User: The target is FliS, a bacterial chaperone for flagellar secretion.

Its sequence is: MSYGLGAYKKTSVETASKEQILLMLYQAAIKNCKKAIEAIEQKNVAKKGEYIGKMQDIIVELSNSLDFEVGGEVAKELASLYDYILYSSTQANIKIEKSHLEGCLKVLNTLYDGWTEAIKNLKTQTPVKSA

The starting design, a 69-residue minibinder, is: EEEDPDDDPNDTPEERKEGRRLKRAMEKNLPKFAKIFKAAATGSKDEELLRELKIARAALFGADLEEVQ

Backbone model:
């Protein structure tokens, strides 16, 4: 019997931190949001719908990952931001108006930039003393 | 009856109310998260903001409130 498979560990996905996965999801949502804006500007209705759909799939995934039992009010506040993005991007899709996507982009950029800086500083901060 | 400049005239009052509710929630909640992130980014010692950051991380990752990985 080959028993070595259980002791051999794959590290590619398992070594990515949860924070890094979160940042990659935000980044993908931002990319699709920007591509949807571009598609509207180029009057490409098919591409607009494709990119909005991809962004919305990411937002649904983010919303489904929230732990309301642990996160309580903070989780509800995050969910409200995700709900705003879903609502506003649906309006952009129906009305073919990029201004609704620009609102989505503002929220996504704020969250992405904020988590990026927060995670970076927590990782690089060396405790000088515990107080 | 007042019109929002960007409202579709065919929207029902309920549709306009839902849109405004979500926008107001965004306008209240987004700055709160920006403040929490800024406190973490600048190394603030504001214990309330750092606690809210820990809760936000736990909400996103399901970690214990006292330990975050």

Where does it sit on the target?

Advisor: The site is mostly helical. The binder's first helix lies along target residues including L81, Y84, Y87 and L111, while its second meets target E19, L22, L66 and W115. Every structure and binding outcome here comes from prediction, with nothing measured. Each round is compared with the template, meaning the best design up to that point.

User: What does L22H in the binder do?

Advisor: Computed binding stays about level, so the template keeps leucine. In the first helix, histidine rests against target D83, Y84 and Y87, just as leucine does. Elsewhere, the backbone of binder G19 gains a hydrogen bond to target Y87, and binder D8 pairs with target K95 but approaches the like-charged E97. Binder K23 loses target Y84. These gains and losses may cancel.

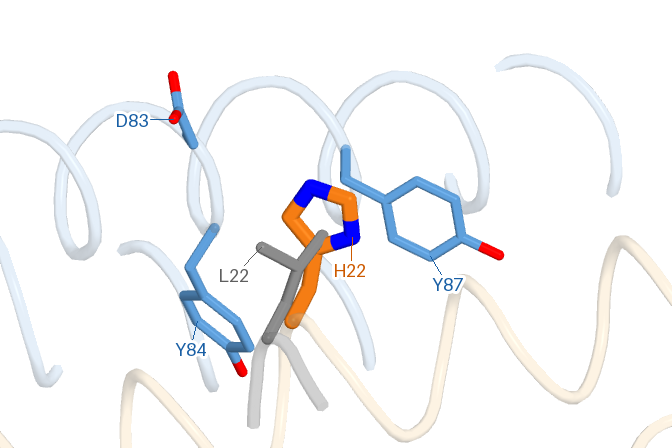
L22H beside target D83, Y84 and Y87, with the old side chain in gray, the new one in orange and target residues in blue. Here and below, any dashes link polar atoms that lie close in one sampled model; only those that persist from model to model count as bonds in the text.

User: And A58D, in the second helix?

Advisor: It is predicted to be harmless, without earning a place in the template. Alanine only grazes target D67 and V70, and aspartate only grazes V70, which suggests room for a charge at this edge. Binder R57 loses its salt bridge to target E19, and binder L65 leaves target V70, at no evident cost.

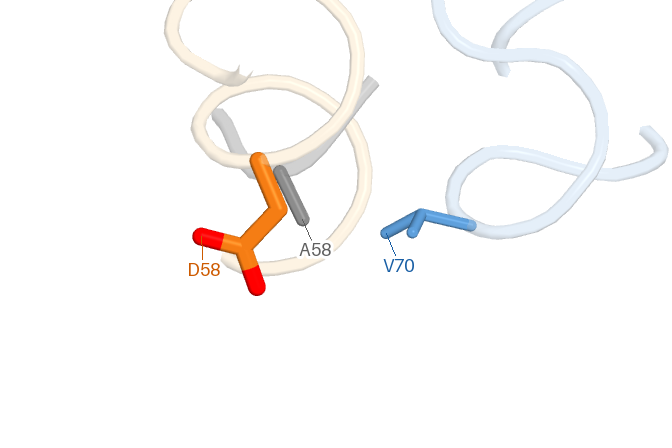
A58D next to target V70.

User: What happens with M26W?

Advisor: Computed binding goes down, and methionine stays. From the first helix, it fits against target L81, Y84 and V107. Tryptophan keeps Y84 and V107 but trades L81 for K106, while binder L30 gains target K106 and loses L111. The rigid ring probably fits this hydrophobic patch less well than a flexible chain does.

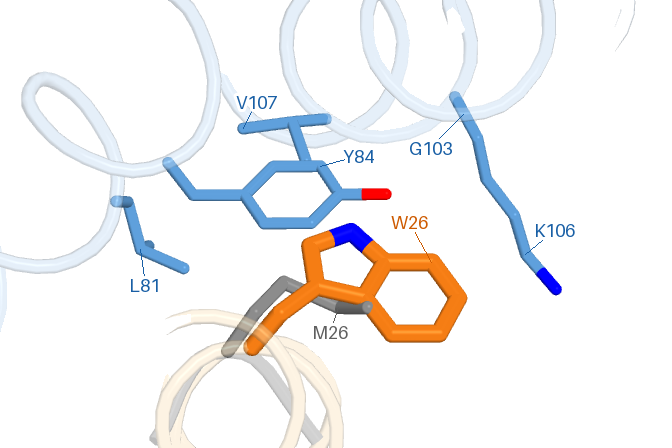
M26W among target L81, Y84, G103, K106 and V107.

User: How does K23N fare?

Advisor: Predicted binding hardly moves, so the template stands. This first-helix lysine lies against target Y84, which the shorter asparagine scarcely reaches, and binder K32 settles against target E77. The lysine's contact with the ring appears dispensable.

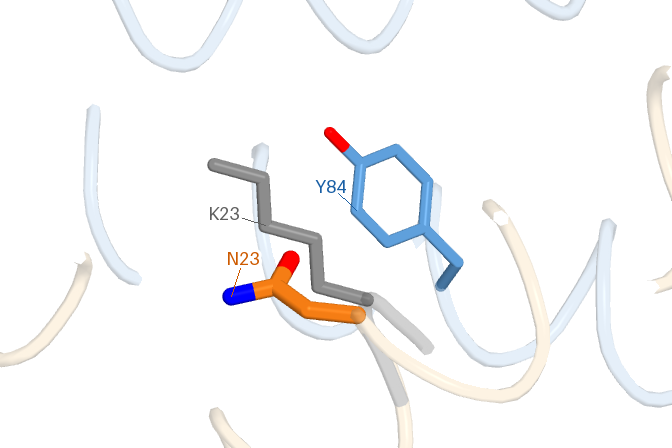
K23N beside target Y84.

User: What about A41V?

Advisor: The mutation is predicted to be neutral and is not kept. Late in the first helix, alanine touches target E117 and makes a backbone hydrogen bond to target N121. Valine retains E117 without that bond, and binder L65 loses target V70. Neither loss seems to matter much.

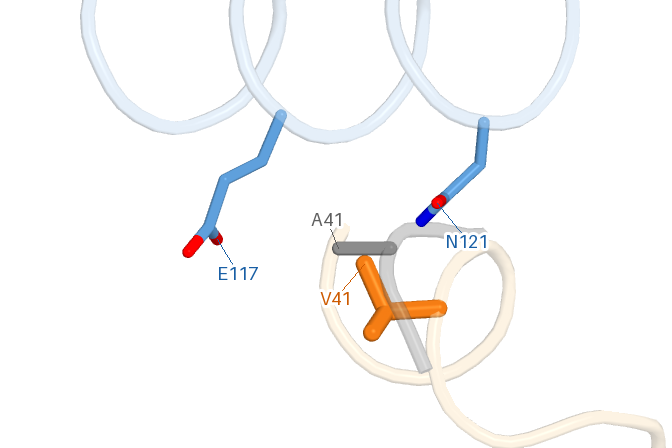
A41V with target E117 and N121.

User: What comes of R57P?

Advisor: It is predicted to impair binding severely and is dropped. Arginine forms a salt bridge with target E19 and leans on target W115. With proline, the binder cannot be placed reliably, so there are no new contacts to compare. Proline lacks the backbone hydrogen that a helix relies on, making disruption of the second helix a likely cause.

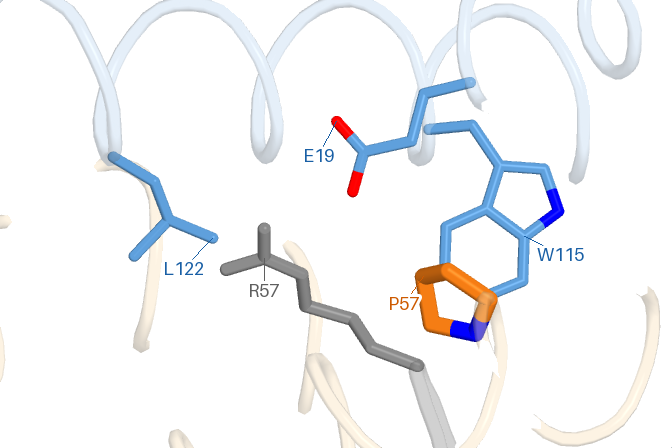
R57P with target E19, W115 and L122.

User: And A34S?

Advisor: Computed binding is essentially unchanged, and alanine remains. Either residue only brushes target T110 from the first helix, so the hydroxyl probably has little to affect. Binder D8 gains a salt bridge to target K95, while binder L65 parts from target V70.

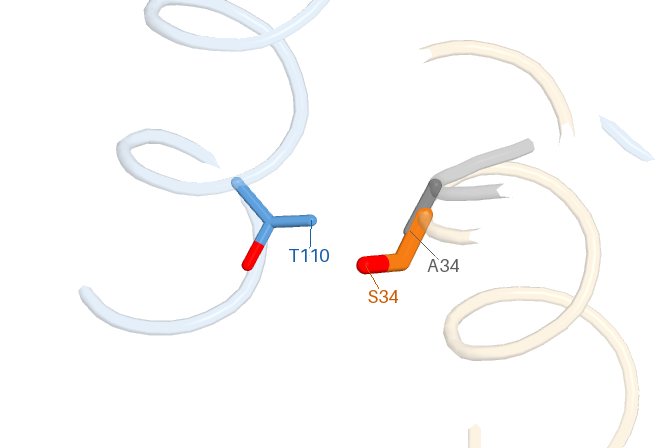
A34S near target T110.

User: What does F61I do?

Advisor: Computed binding goes up, and this becomes the template. In the second helix, isoleucine meets the same target residues as phenylalanine: K18, E19 and L22. Farther off, binder K32 gains packing against target E77, and binder A41 loses target E117. A smaller hydrophobic group may sit more comfortably here, but the contacts do not clearly explain the gain.

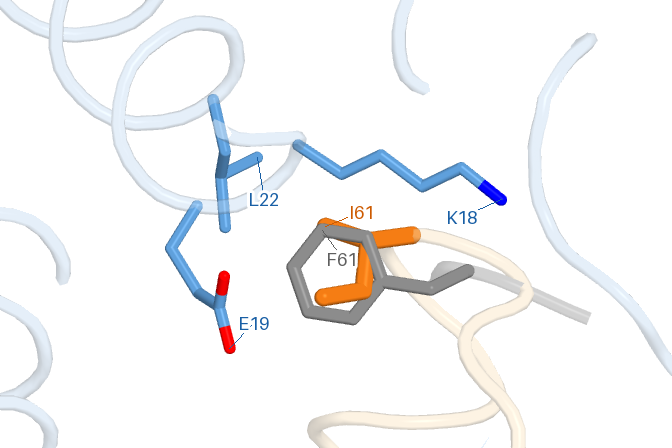
F61I against target K18, E19 and L22.

User: What if A56L and Q69N are made together?

Advisor: The pair is predicted to be harmful, so neither is carried forward. Binder A56, in the second helix, touches target W115, and leucine reaches target V74 as well. Meanwhile binder I55 loses V74, and binder A59 loses target A75. Position 69, at the binder's tail, has no lasting contact in either form. Crowding by leucine is plausible, though this round does not separate the mutations.

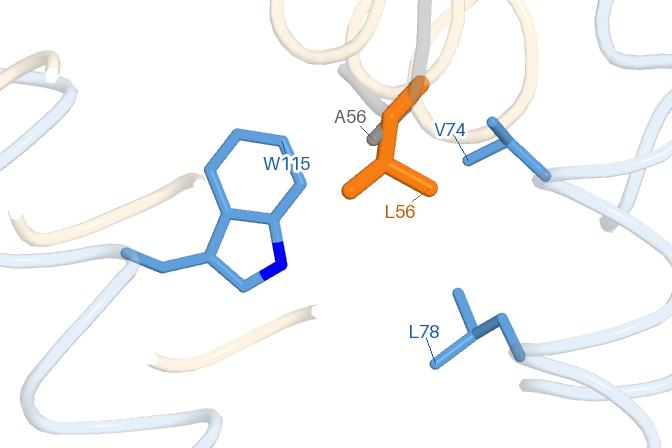
A56L with target V74, L78 and W115.

User: How about D4N?

Advisor: It makes no real difference to computed binding, and the template is unchanged. The residue lies in the binder's opening loop, where neither aspartate nor asparagine holds on to the target, so the charge presumably matters little.

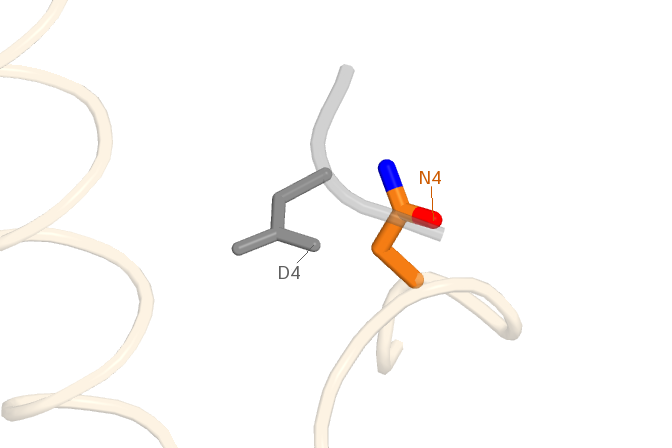
D4N, with the old binder laid onto the new pose and no target residue near enough to draw.

User: What about L22H combined with L60Q?

Advisor: Together they are predicted to improve binding, and both enter the template. Binder H22 keeps leucine's contacts with target D83, Y84 and Y87. In the second helix, binder L60 sits among target L22, L66, L78 and W115. Glutamine exchanges L78 for Y82, and hydrogen-bonds to both target Y82 and the backbone of target L62. Around these changes, binder G19 gains a backbone hydrogen bond to target Y87, and binder L53 shifts from target W115 to L122. Binder A56 and A59 lose target W115 and A75, respectively.

Since L22H alone is neutral on the starting design, glutamine is the likelier source of the gain. Its amide seems to satisfy polar groups within an otherwise greasy pocket.

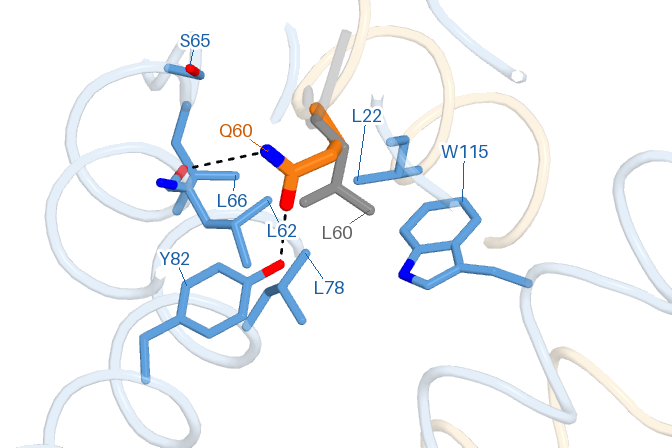
L60Q among target L22, L62, S65, L66, L78, Y82 and W115.

User: How does L30M compare with that template?

Advisor: Computed binding falls, so leucine is retained. Both side chains reach from the first helix to target L81, V107, T110 and L111, although the bond between binder G19 and target Y87 disappears. The local contacts leave the result unexplained; perhaps the more flexible methionine fills the space less snugly.

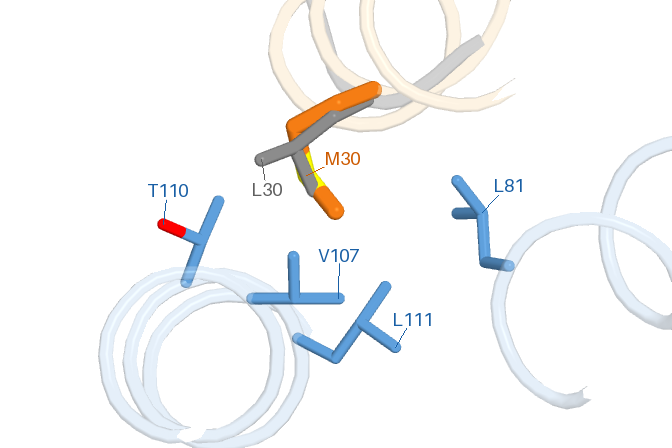
L30M against target L81, V107, T110 and L111.

User: And Q60I?

Advisor: Computed binding drops sharply, and glutamine stays. Isoleucine touches target L22, L78 and W115, but gives up the packing with L66 and Y82 and the hydrogen bonds to L62 and Y82. This supports a role for the amide. Leucine also lacks those bonds yet reaches target L66, so isoleucine's branching near the backbone may be an added handicap.

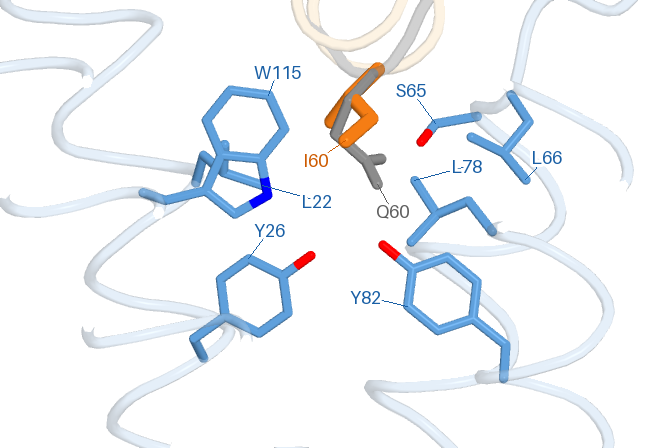
Q60I among target L22, Y26, S65, L66, L78, Y82 and W115.

User: What is the effect of L53F?

Advisor: It is predicted to be helpful and joins the template. Leucine in this second-helix position contacts target A118 and L122. Phenylalanine holds both and extends to target W115. The larger aromatic side chain probably covers this hydrophobic surface more completely.

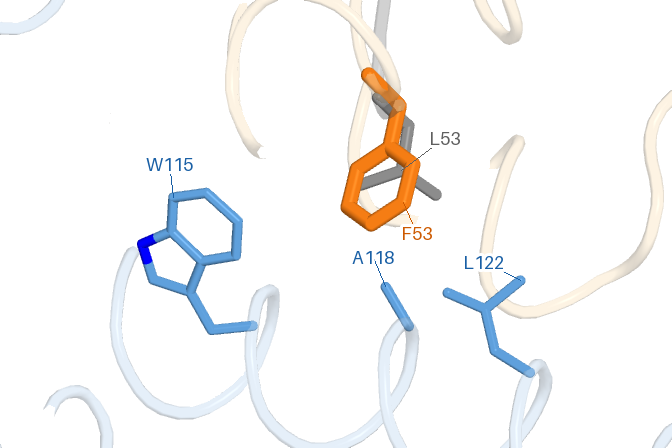
L53F beside target W115, A118 and L122.

User: What happens with R57M?

Advisor: Predicted binding holds steady, and the template keeps arginine. Methionine cannot form the salt bridge with target E19, but it preserves the packing against target W115 and L122. That suggests a nonpolar chain can stand in for arginine's long stem.

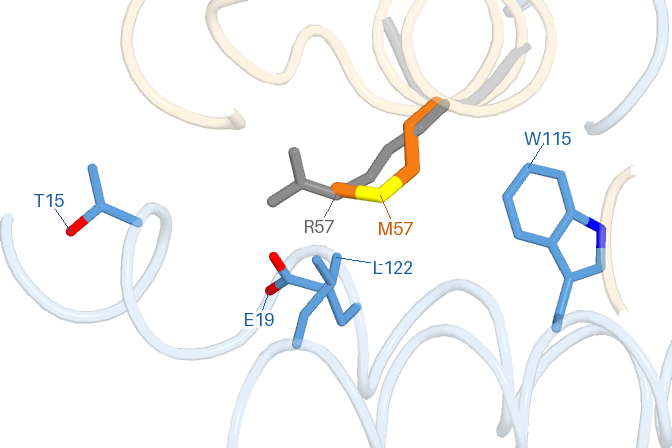
R57M with target T15, E19, W115 and L122.

User: And R57L at the same position?

Advisor: This too is predicted to be harmless, with no gain to carry forward. Leucine loses the bridge to target E19, stays on W115 and touches I119 in place of L122. With both uncharged replacements tolerated, proline's effect looks more like backbone damage than loss of charge.

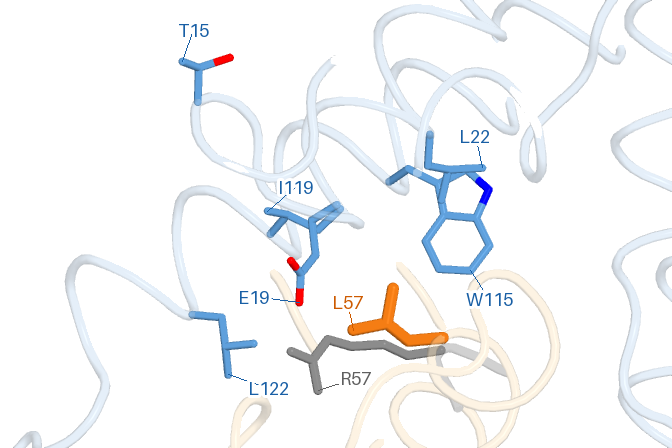
R57L with target T15, E19, L22, W115, I119 and L122.

User: What does G19R do?

Advisor: Computed binding remains much the same, so glycine stays. Both residues make a backbone hydrogen bond from the first helix to target Y87, and arginine also lays its side chain on that ring. The extra contact may be too modest to repay the cost of restraining so flexible a chain.

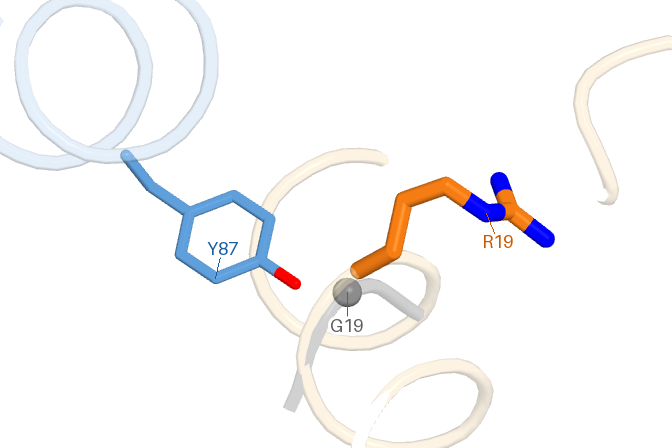
G19R beside target Y87.

User: How about F37S?

Advisor: The prediction is for little change in binding, and the mutation is not adopted. Phenylalanine in the first helix covers target L111, G114 and W115, whereas serine touches only G114. However, binder F33 moves onto that same patch, leaving target V74, E77 and L81. The neighbouring ring appears to compensate, so the result need not mean that the patch can be left bare.

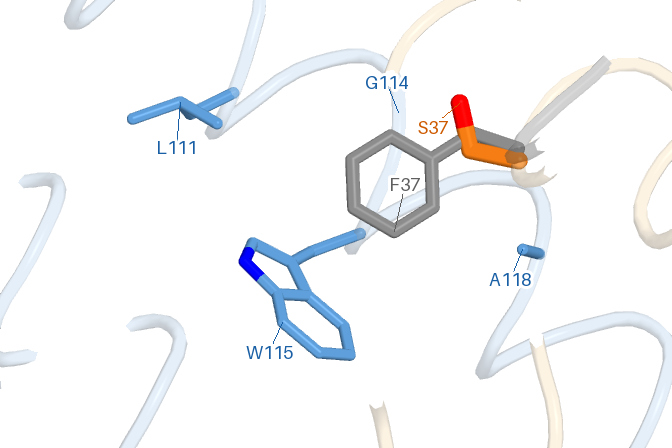
F37S with target L111, G114, W115 and A118.

User: Which design comes out best overall?

Advisor: It is the template carrying L22H, L53F, L60Q and F61I. Its predicted binding is far better than that of the start, and its interface is modelled with confidence.

Its sequence is: EEEDPDDDPNDTPEERKEGRRHKRAMEKNLPKFAKIFKAAATGSKDEELLREFKIARAAQIGADLEEVQ

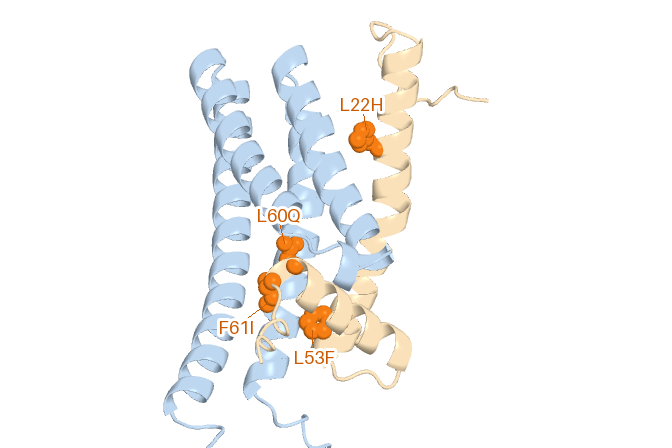
The whole final complex, with the target in pale blue, the binder in pale orange and side chains that differ from the start as orange spheres.

User: So what does this target want from a binder?

Advisor: The predictions favor two helices with a closely fitted hydrophobic face and well-placed polar groups. On the first, binder M26 and L30 suit the patch around target L81 and V107, while the aromatic F33 and F37 cover the surface from target V74 to W115. Along the edge, binder N29 hydrogen-bonds to target S80, and binder K32 pairs with target E77. Binder position 22 accepts leucine or histidine.

On the second helix, the clearest preference is for glutamine at 60, which in the final model hydrogen-bonds to target S65, Y82 and the backbone of L62. The predictions also favor phenylalanine at binder 53, against target W115, and isoleucine over phenylalanine at binder 61. Binder 57 can be arginine, methionine or leucine, all of which reach target W115, so its salt bridge appears optional.

The changes to avoid in the binder are proline at 57 and isoleucine at 60 above all, followed by tryptophan at 26, methionine at 30, and possibly leucine at 56, which is tested only alongside Q69N. The mutations at peripheral positions 4, 34 and 58 leave computed binding about where it is, so the predictions favor attention to side-chain shape and hydrogen bonding within the interface.